The starting design is a nanobody aimed at the desampylating metalloprotease JAMM1, and modelling finds no dependable position for it on that target. All structures and binding effects here are calculated, and only experiments could confirm them.

Target: MLELGRAAYDAVLDHARADAPREACGALLGYCEDDRVLVEAVRRVPNVADAPRLTYELDPETTLSVFDEAEATGREVVGFYHSHPAGPAQMSDTDREEASWPGYVYVLASLAARPALLDAWTWTGERFEREAVVLRED

Starting design: QVQLVESGGGLVQPGGSLRLSCVASGFTLRYYPMNWFRQAPGKEREFVAGVTISYGRTYYADSVKGRFTVSRDDAKNTVYLQMNSLKPEDTGVYYCKRDGPSGSDNLWGQGTQVTVSS

The predicted pose of the binder on its target:
């Protein structure tokens, strides 16, 4: 189960909208407690993919600095997000191939959906498992 | 030089245990999720276990859940795989892998042989 505060939820969608038609991406900061993943903050990461309208690639240097920030502030990176500005509300075969970090949550922001929505999965190393997304009011 | 070196493989009877180590050199392990893969003869390399950057989360293939435990010691630049209740189907070459935020940052070790046979 993935829990986001309203500010984090809005920040993902704001980034997705600001970067459209390019795929936005970034990191989710918070904690894991038992079977819950709690997202408290979001950090944008530049999409350095060669074809950023079609796929995403997190900038390695920014990503590492986000991990350093999370540790320095008593949090962890719990997952990542990217957006589909016009594409389906599903992870593509390429998205699945690029999601190689087992144990992290992957969030997809779909702007074509009405209303725009976030979906979440955890990559187990073998498959994506769907996560229920719960919005917490701040 | 940037490398991963696995050790601790060997021949063991069914039901036995082994502990694998993966020592990182030339980079700081702390900044990377680390994974174990294995390859049986005639098969493709398959995921076994992984550990995220924070100590709180580990992940396992269904075939090893409850029997294997992955851990990391970032101060020693080392990842471990404790393998208990070993079965003949666990036989293979075990690799540790550094996963980067992109595929170009991935790094594989040379592997260590594990053989489970009576």
């Amino acid at each position: 189960m993935l829990e986001l505060g309203r500010a984090a939820y809005d920040a993902v969608l704001d980034h997705a909208r600001a970067d459209a038609p390019r795929e936005a991406c970034g990191a989710l900061l918070g904690y894991c407690e038992d079977d819950r993943v709690l997202v408290e903050a979001v950090r944008r990461v530049p999409n350095v993919a060669d074809a950023p309208r079609l796929t995403y690639e997190l900038d390695p240097e920014t990503t590492l600095s986000v991990f350093d920030e999370a540790e320095a502030t008593g949090r962890e990176v719990v997952g990542f997000y990217h957006s589909h500005p016009a594409g389906p509300a599903q992870m593509s075969d390429t998205d699945r191939e690029e999601a190689s970090w087992p144990g992290y949550v992957y969030v997809l922001a779909s702007l074509a959906a009405r209303p725009a929505l976030l979906d979440a999965w955890t990559w187990t190393g073998e498959r994506f498992e769907r996560e229920a997304v719960v919005l917490r009011e701040d | 030089q940037v490398q991963l070196v696995e050790s601790g493989g060997g021949l063991v009877q069914p039901g036995g245990s082994l502990r694998l180590s993966c020592v990182a050199s030339g980079f700081t392990l702390r900044y990377y999720p680390m994974n174990w893969f294995r390859q049986a003869p005639g098969k493709e390399r398959e995921f076994v276990a992984g550990v995220t950057i924070s100590y709180g989360r580990t992940y396992y293939a269904d075939s090893v859940k409850g029997r294997f435990t992955v851990s990391r010691d970032d101060a020693k630049n080392t990842v471990y795989l404790q393998m208990n209740s070993l079965k003949p189907e666990d036989t293979g070459v075990y690799y540790c892998k550094r996963d980067g935020p992109s595929g170009s940052d991935n790094l594989w070790g040379q592997g260590t042989q594990v053989t489970v046979s009576s």

Residues are numbered sequentially along each chain, not by an antibody scheme. Substitutions are always in the binder, mostly in its recognition loops, CDR1, CDR2 and CDR3. Each candidate is built on and compared with the current lead, initially the starting design.

What does Arg30Lys/Tyr59Lys do? It exchanges one positive side chain for another in CDR1 and replaces a CDR2 aromatic ring with a charge. Neither original residue has an identifiable target partner.

Prediction: Computed binding goes down, and the substitutions are dropped. The candidate has no reliable placement either, so contacts cannot explain the decline.

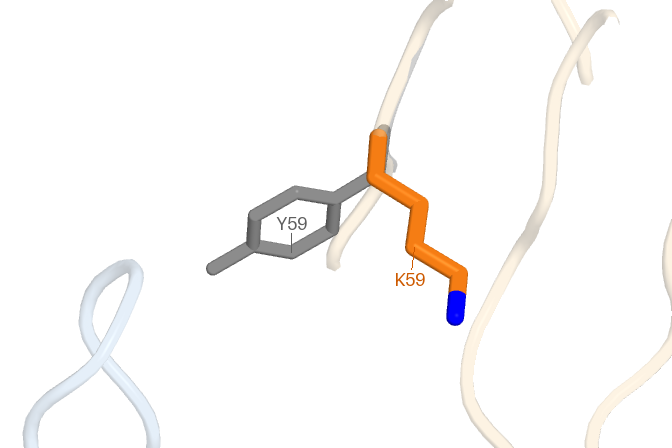
Tyr59Lys, with the old binder overlaid on the new pose and no target residue near enough to draw; close-ups show old side chains gray, new ones orange and target residues blue. Dashes in these pictures mark polar contacts in a single prediction; the text follows the consensus of the predictions, so the two can differ.

How does Pro33Met/Arg57Phe fare? A rigid CDR1 proline becomes flexible methionine, and a CDR2 arginine becomes aromatic. The original contacts are unknown at both positions.

Prediction: The pair is predicted to impair binding. Adding these hydrophobic groups leaves the binder's position unresolved, and the starting design stays.

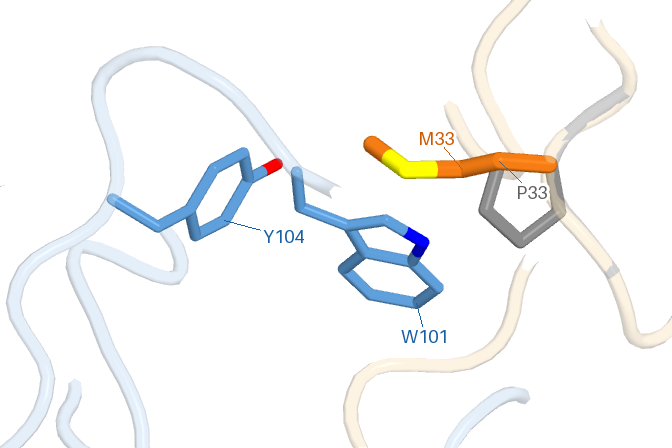
Pro33Met with target Trp101 and Tyr104, the old binder overlaid on the new pose.

What follows from Tyr59Arg/Asp99Val? This adds a positive charge to CDR2 and removes a negative one from CDR3, again at positions without established contacts.

Prediction: The predicted effect is negative, and the placement remains uncertain. Both candidates that put a positive charge in place of binder Tyr59 have lost ground, but each carries a second substitution that could be responsible.

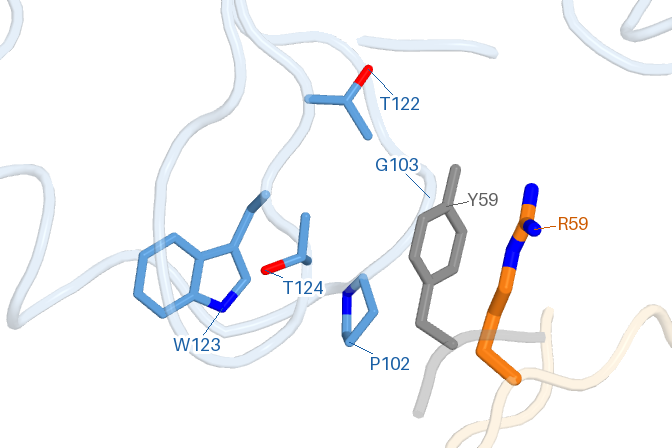
Tyr59Arg with target Pro102, Gly103, Thr122, Trp123 and Thr124.

What about Arg57Met alone? Methionine keeps a long side chain in CDR2 but lacks the charge of arginine, whose partners are undefined in the starting design.

Prediction: Computed binding falls, so arginine is retained. No trustworthy pose emerges, although this single substitution suggests that the charge or hydrogen bonding of arginine is useful.

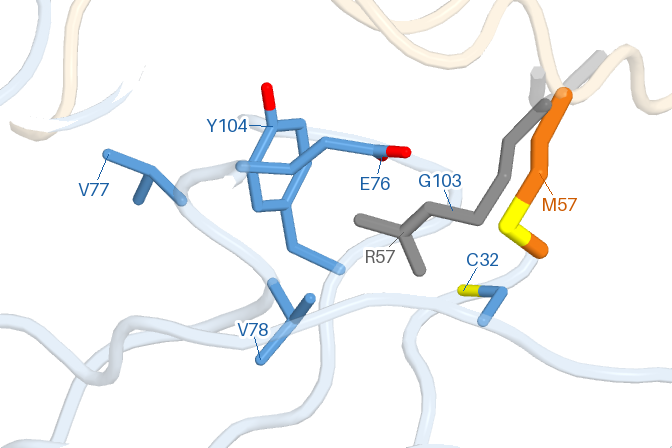
Arg57Met with target Cys32, Glu76, Val77, Val78, Gly103 and Tyr104.

How does the binder respond to Pro33Ala/Gly100Asp? Proline in CDR1 and glycine in CDR3, neither with known contacts, give way to residues with more ordinary backbone preferences.

Prediction: Computed binding goes up, and this becomes the current lead. The binder now has a defined position, with Ala33 grazing target Tyr104 and Asp100 making a backbone hydrogen bond to target Trp101. Altered loop shapes may be the cause, though neither substitution can be credited alone.

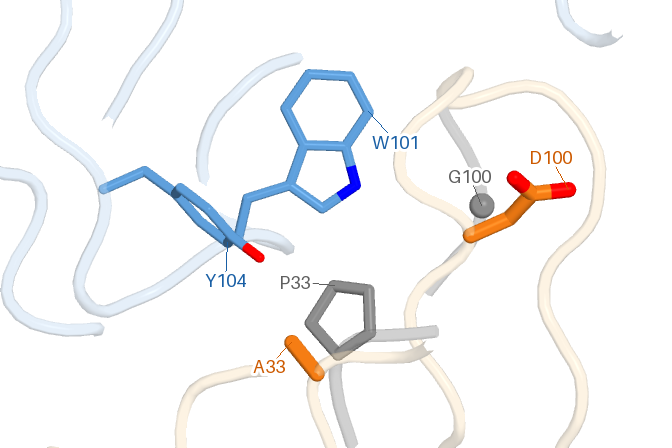
Pro33Ala/Gly100Asp with target Trp101 and Tyr104.

What happens with Leu29Ser/Thr52Ile? Leu29 in CDR1 has no lasting contact with the target, while Thr52 in CDR2 rests against target Gly103.

Prediction: The predicted effect is strongly positive, and both substitutions enter the current lead. Ile52 packs against target Trp101 and Tyr104, aromatic residues that plausibly suit it better than polar threonine. Ser29 only brushes target Leu64.

The wider interface shifts too. Binder Tyr31 gains packing on target Phe67 and Asp68, and binder Asn35 hydrogen-bonds to the backbone of target Ser100. Packing is lost between binder Ile53 and target Phe67, and between binder Asp99 and target Trp101. The gain may reflect this whole rearrangement.

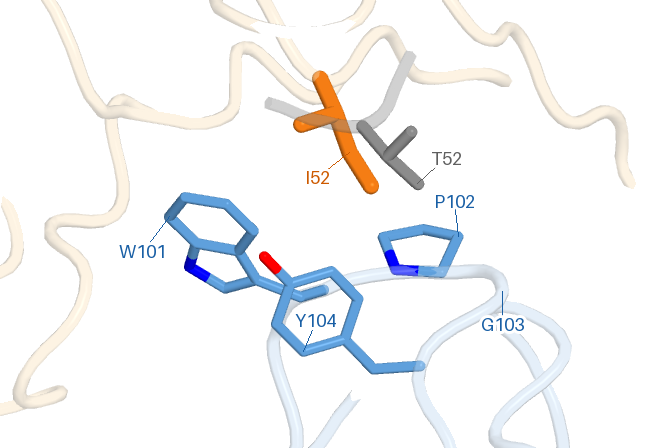
Thr52Ile with target Trp101, Pro102, Gly103 and Tyr104.

What does Ser54Ile bring? It puts a branched hydrophobic side chain in CDR2, where serine makes no consistent target contact.

Prediction: It is predicted to improve binding and joins the current lead. Ile54 only skims Glu71 on a target helix, which hardly explains the gain. An influence on loop shape is possible.

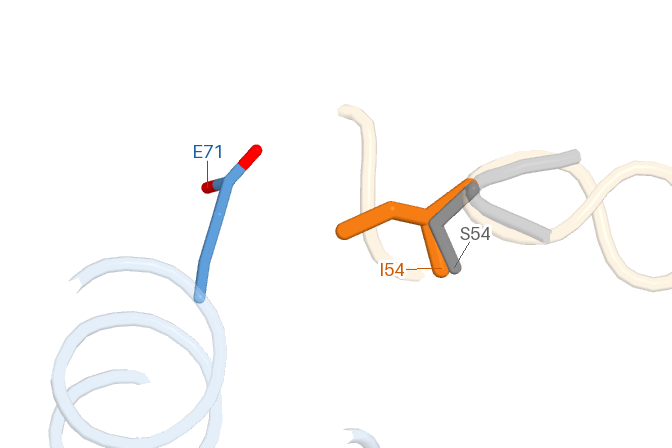
Ser54Ile with target Glu71.

Where does Gly56Asn/Ser102Gly lead? Gly56 in CDR2 has no steady partner, whereas Ser102 in CDR3 packs against target Leu58 and Pro60.

Prediction: Computed binding is essentially unchanged, and the current lead stands. Asn56 finds no partner, and Gly102 lightly touches target Leu58, Phe80 and Glu98. The serine's packing appears dispensable.

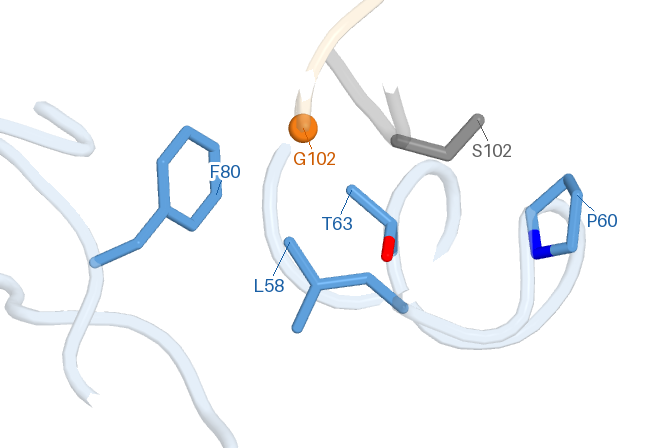
Ser102Gly with target Leu58, Pro60, Thr63 and Phe80.

What is the effect of Ile53Leu/Asn106His? It moves a side-chain branch in CDR2 and adds a ring in CDR3. Neither original residue holds a contact with the target in the current lead.

Prediction: The predicted effect is neutral, and the pair is set aside. Neither new residue engages the target. Binder Ser102 gains packing on target Thr63, without evident benefit.

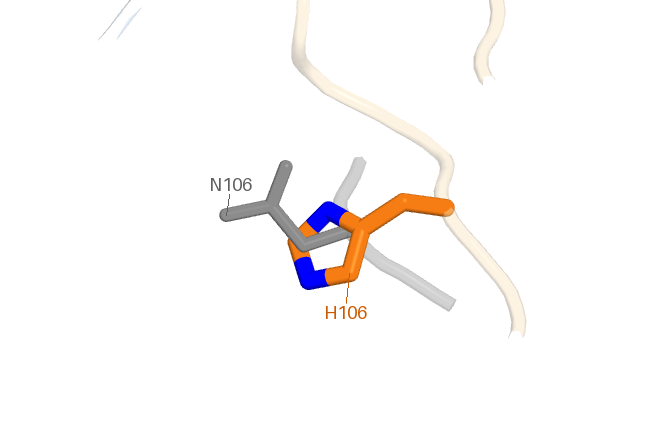
Asn106His, with no target residue near enough to draw.

What does Ser102Gly do by itself? It removes the CDR3 side chain from a position lying against target Leu58 and Pro60.

Prediction: Computed binding stays about level, so serine remains. Glycine makes glancing contact with target Leu58 and Phe80. Its backbone freedom may offset the lost packing, or that packing may be worth little.

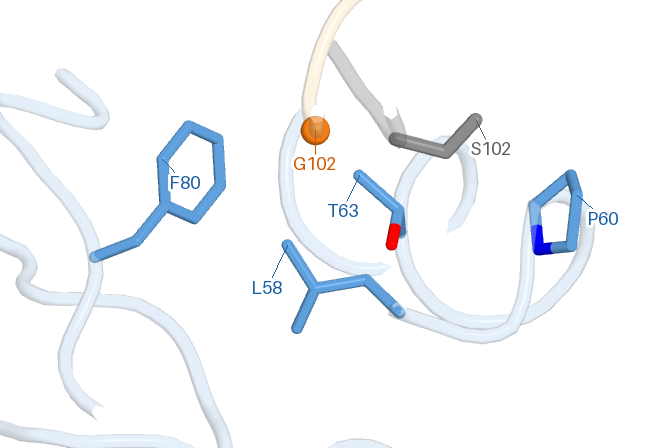
Ser102Gly with target Leu58, Pro60, Thr63 and Phe80.

How does Met34Ile/Gly56Asn compare? Neither Met34 in CDR1 nor Gly56 in CDR2 regularly touches the target.

Prediction: No real change in binding is predicted, and neither substitution is kept. Both positions remain without partners, while binder Ser102 loses its packing on target Leu58. Residue 34 usually points into a nanobody's core, where another hydrophobic side chain may serve equally well.

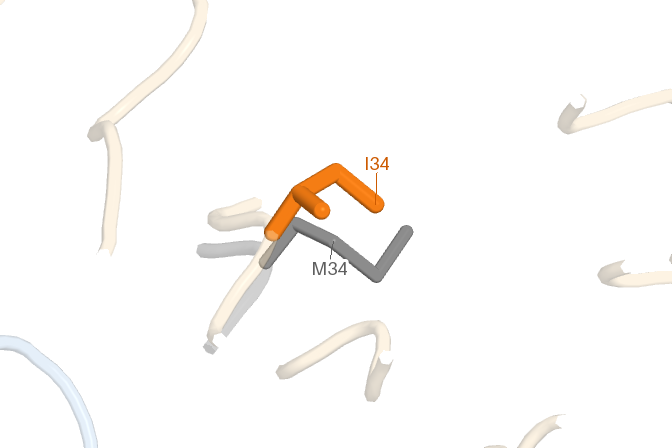
Met34Ile, with no target residue near enough to draw.

What comes of combining Ile53Leu/Ser102Gly? Ile53 in CDR2 lacks a stable contact, and Ser102 in CDR3 leans on target Leu58 and Pro60.

Prediction: Computed binding holds steady, leaving the current lead in place. Leu53 has no partner, and Gly102 just reaches target Leu58. Binder Ile52 and Ile54 gain packing on target Pro102 and Phe67, respectively, and binder Asp100 adds a backbone hydrogen bond to target Ser100. However, binder Tyr31 loses its hydrogen bond to target Glu71, so gains and losses may cancel.

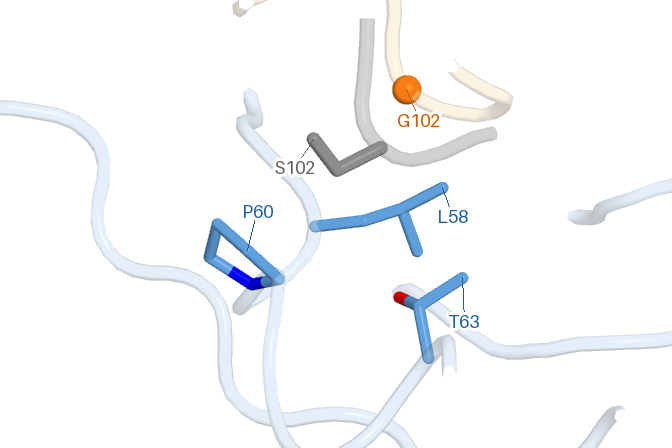
Ser102Gly with target Leu58, Pro60 and Thr63.

What happens when Tyr32Asn/Ile52Val shrinks two side chains? Tyr32 in CDR1 grazes target Trp101, and Ile52 in CDR2 packs against target Trp101 and Tyr104.

Prediction: The predicted effect is negative, and the pair is discarded. Both smaller residues keep those partners, but binder Tyr55 loses packing on target Phe67, and binder Asp99 loses its backbone hydrogen bond to target Trp101. The larger side chains may help position their neighbours, though their separate roles are unresolved.

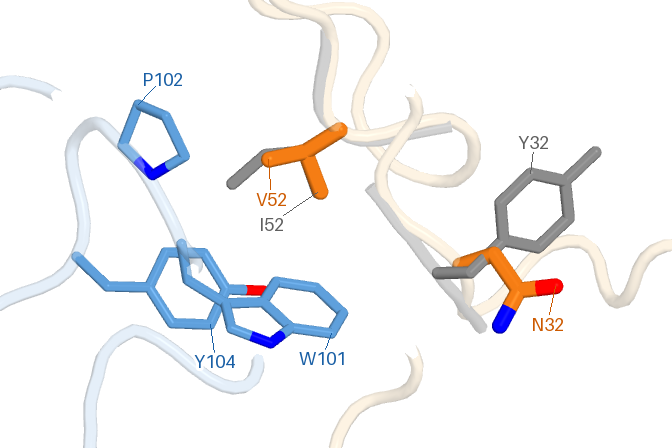
Tyr32Asn/Ile52Val with target Trp101, Pro102 and Tyr104.

How does Ala33Asn/Tyr55Phe turn out? Ala33 in CDR1 now sits against target Trp101. Tyr55 in CDR2 packs on target Phe67 and Glu76 and hydrogen-bonds to the backbone of target Val77.

Prediction: Computed binding drops sharply, and the candidate is rejected. It no longer has a dependable pose. Phenylalanine lacks the hydroxyl for that hydrogen bond, and the larger, polar asparagine may fit poorly beside the tryptophan. Either or both could be responsible.

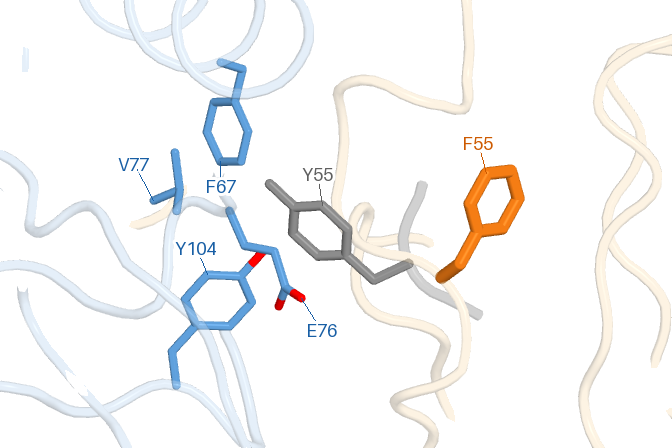
Tyr55Phe with target Phe67, Glu76, Val77 and Tyr104.

What does Ser102Gly/Asn106His do within CDR3? Ser102 packs on target Leu58 and Pro60, while Asn106 has no persistent contact.

Prediction: Together they are predicted to improve binding, giving a new current lead. Gly102 brushes target Leu58 and Phe80, and His106 finds no partner. Ser102Gly was neutral alone, as was Asn106His alongside Ile53Leu, so the benefit may depend on the combination. The contacts do not explain it.

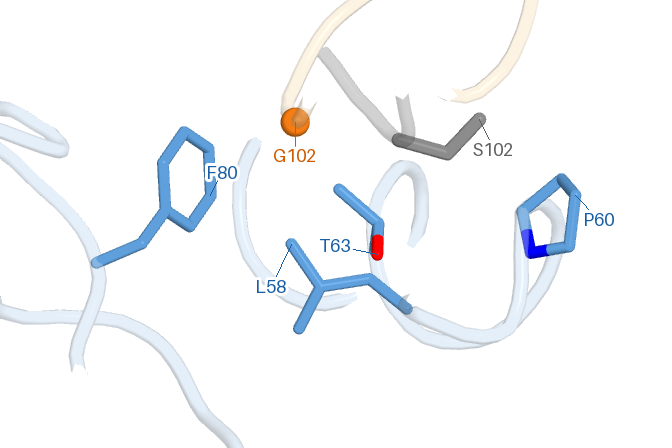
Ser102Gly with target Leu58, Pro60, Thr63 and Phe80.

What results from Gly103Ser/Ser104Leu? Both enlarge CDR3 residues. Binder Gly103 lightly touches target Glu98 and Ser100, and binder Ser104 rests on target Pro60.

Prediction: Computed binding goes down, so neither is carried forward. Ser103 grazes target Glu57, and Leu104 lies against target Glu97 and Glu98, an acidic setting for a hydrophobic group. Binder Ile52 and Pro101 gain packing on target Pro102 and Phe80, respectively, and binder Gly102 forms a hydrogen bond, backbone to backbone, with target Leu58. Yet binder Asp100 loses its backbone bond to target Trp101, suggesting that the loop trades a useful arrangement for less valuable contacts.

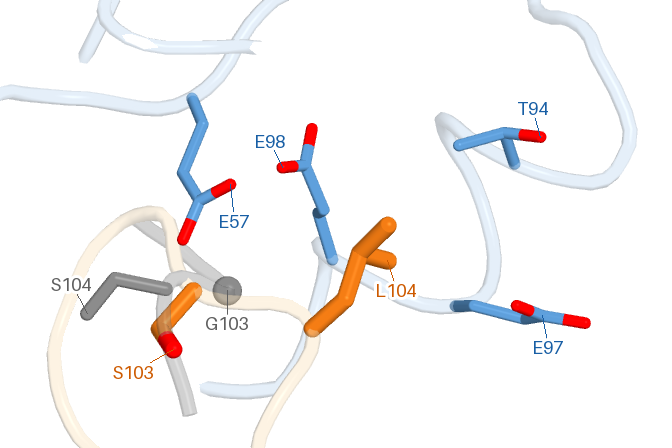
Gly103Ser/Ser104Leu with target Glu57, Thr94, Glu97 and Glu98, the old binder overlaid on the new pose.

What does Tyr31Asp change? This CDR1 tyrosine packs along a target helix at Leu64, Phe67 and Asp68, and hydrogen-bonds to target Asp68 and Glu71.

Prediction: The substitution is predicted to impair binding, and tyrosine stays. Asp31 still packs on target Leu64 and Phe67, but loses both hydrogen bonds and brings a negative charge close to target Asp68. Repulsion and the missing ring probably both contribute.

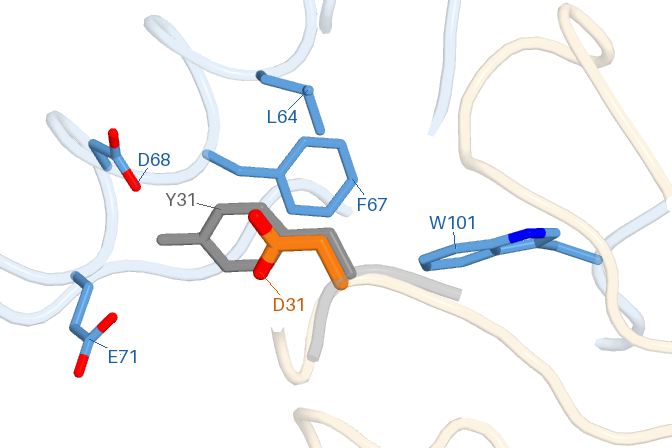
Tyr31Asp with target Leu64, Phe67, Asp68, Glu71 and Trp101.

How does Ala33Asn/Tyr55Phe behave with Gly102 and His106 in the binder? As before, Ala33 packs on target Trp101, while Tyr55 contacts target Phe67 and Glu76 and hydrogen-bonds to the backbone of target Val77.

Prediction: The predicted effect is strongly negative, and the current lead is retained. This time the contacts can be read. Phe55 packs on target Phe67, Glu76 and Val77 but lacks the hydrogen bond. Asn33 packs on target Trp101 and hydrogen-bonds to the backbone of target Ser100, while binder Asp99 and Asp100 both lose their backbone bonds to target Trp101. The new bond apparently cannot compensate for those lost, though the two substitutions remain unseparated.

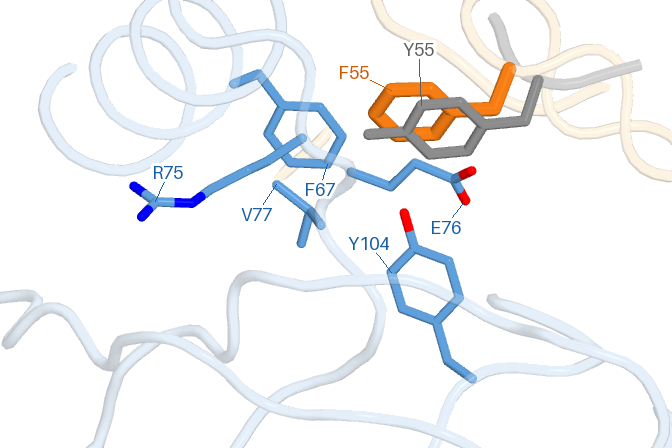
Tyr55Phe with target Phe67, Arg75, Glu76, Val77 and Tyr104.

The best design overall carries Leu29Ser/Pro33Ala/Thr52Ile/Ser54Ile/Gly100Asp/Ser102Gly/Asn106His. Its computed binding is far better than that of the start, and its interface is modelled with confidence.

Final design: QVQLVESGGGLVQPGGSLRLSCVASGFTSRYYAMNWFRQAPGKEREFVAGVIIIYGRTYYADSVKGRFTVSRDDAKNTVYLQMNSLKPEDTGVYYCKRDDPGGSDHLWGQGTQVTVSS

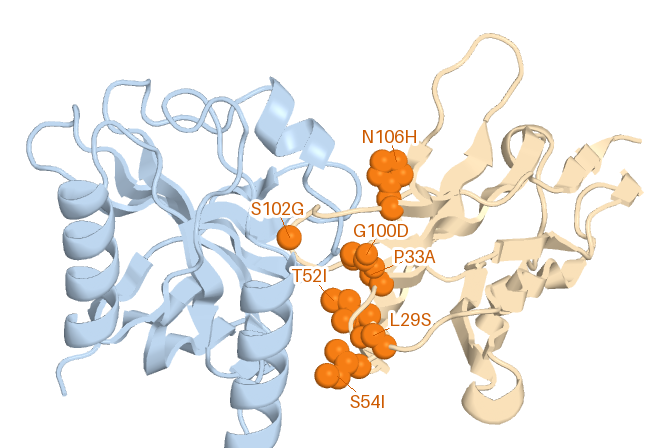
The final complex, with the target pale blue, the binder pale orange and side chains that differ from the start as orange spheres.

The predictions favor a binder that surrounds target Trp101. Small Ala33 and hydrophobic Ile52 and Pro101 pack against it, while binder Asp99 and Asp100 make backbone hydrogen bonds to it, so loop shape may matter more there than charge. Binder Asn35 adds a polar link to the backbone of target Ser100.

Along the target helix spanning Pro60 to Glu71, they favor nonpolar packing combined with partners for the acidic residues. Binder Tyr31 supplies both a ring and a hydroxyl, Arg30 forms a salt bridge with target Glu71, and Pro101 and small Ser104 cover the other end of the helix. Nearby, binder Tyr55 packs on target Phe67 and hydrogen-bonds to the backbone of target Val77, while positive Arg57 pairs with target Glu76.

Binder Tyr59 and framework Phe47 lay aromatic rings against target Pro102. Framework Asp62 forms a salt bridge with target Arg127, although it also sits near the like charge of target Glu126.

The predictions argue against a negative charge at binder position 31 and against replacing Arg57 with a neutral hydrophobic residue. On the evidence of paired substitutions, they also disfavor shrinking binder residues 32 and 52, enlarging 103 and 104, or combining asparagine at 33 with loss of the Tyr55 hydroxyl. Each of those pairs costs at least one backbone hydrogen bond to target Trp101, making these bonds a priority to preserve.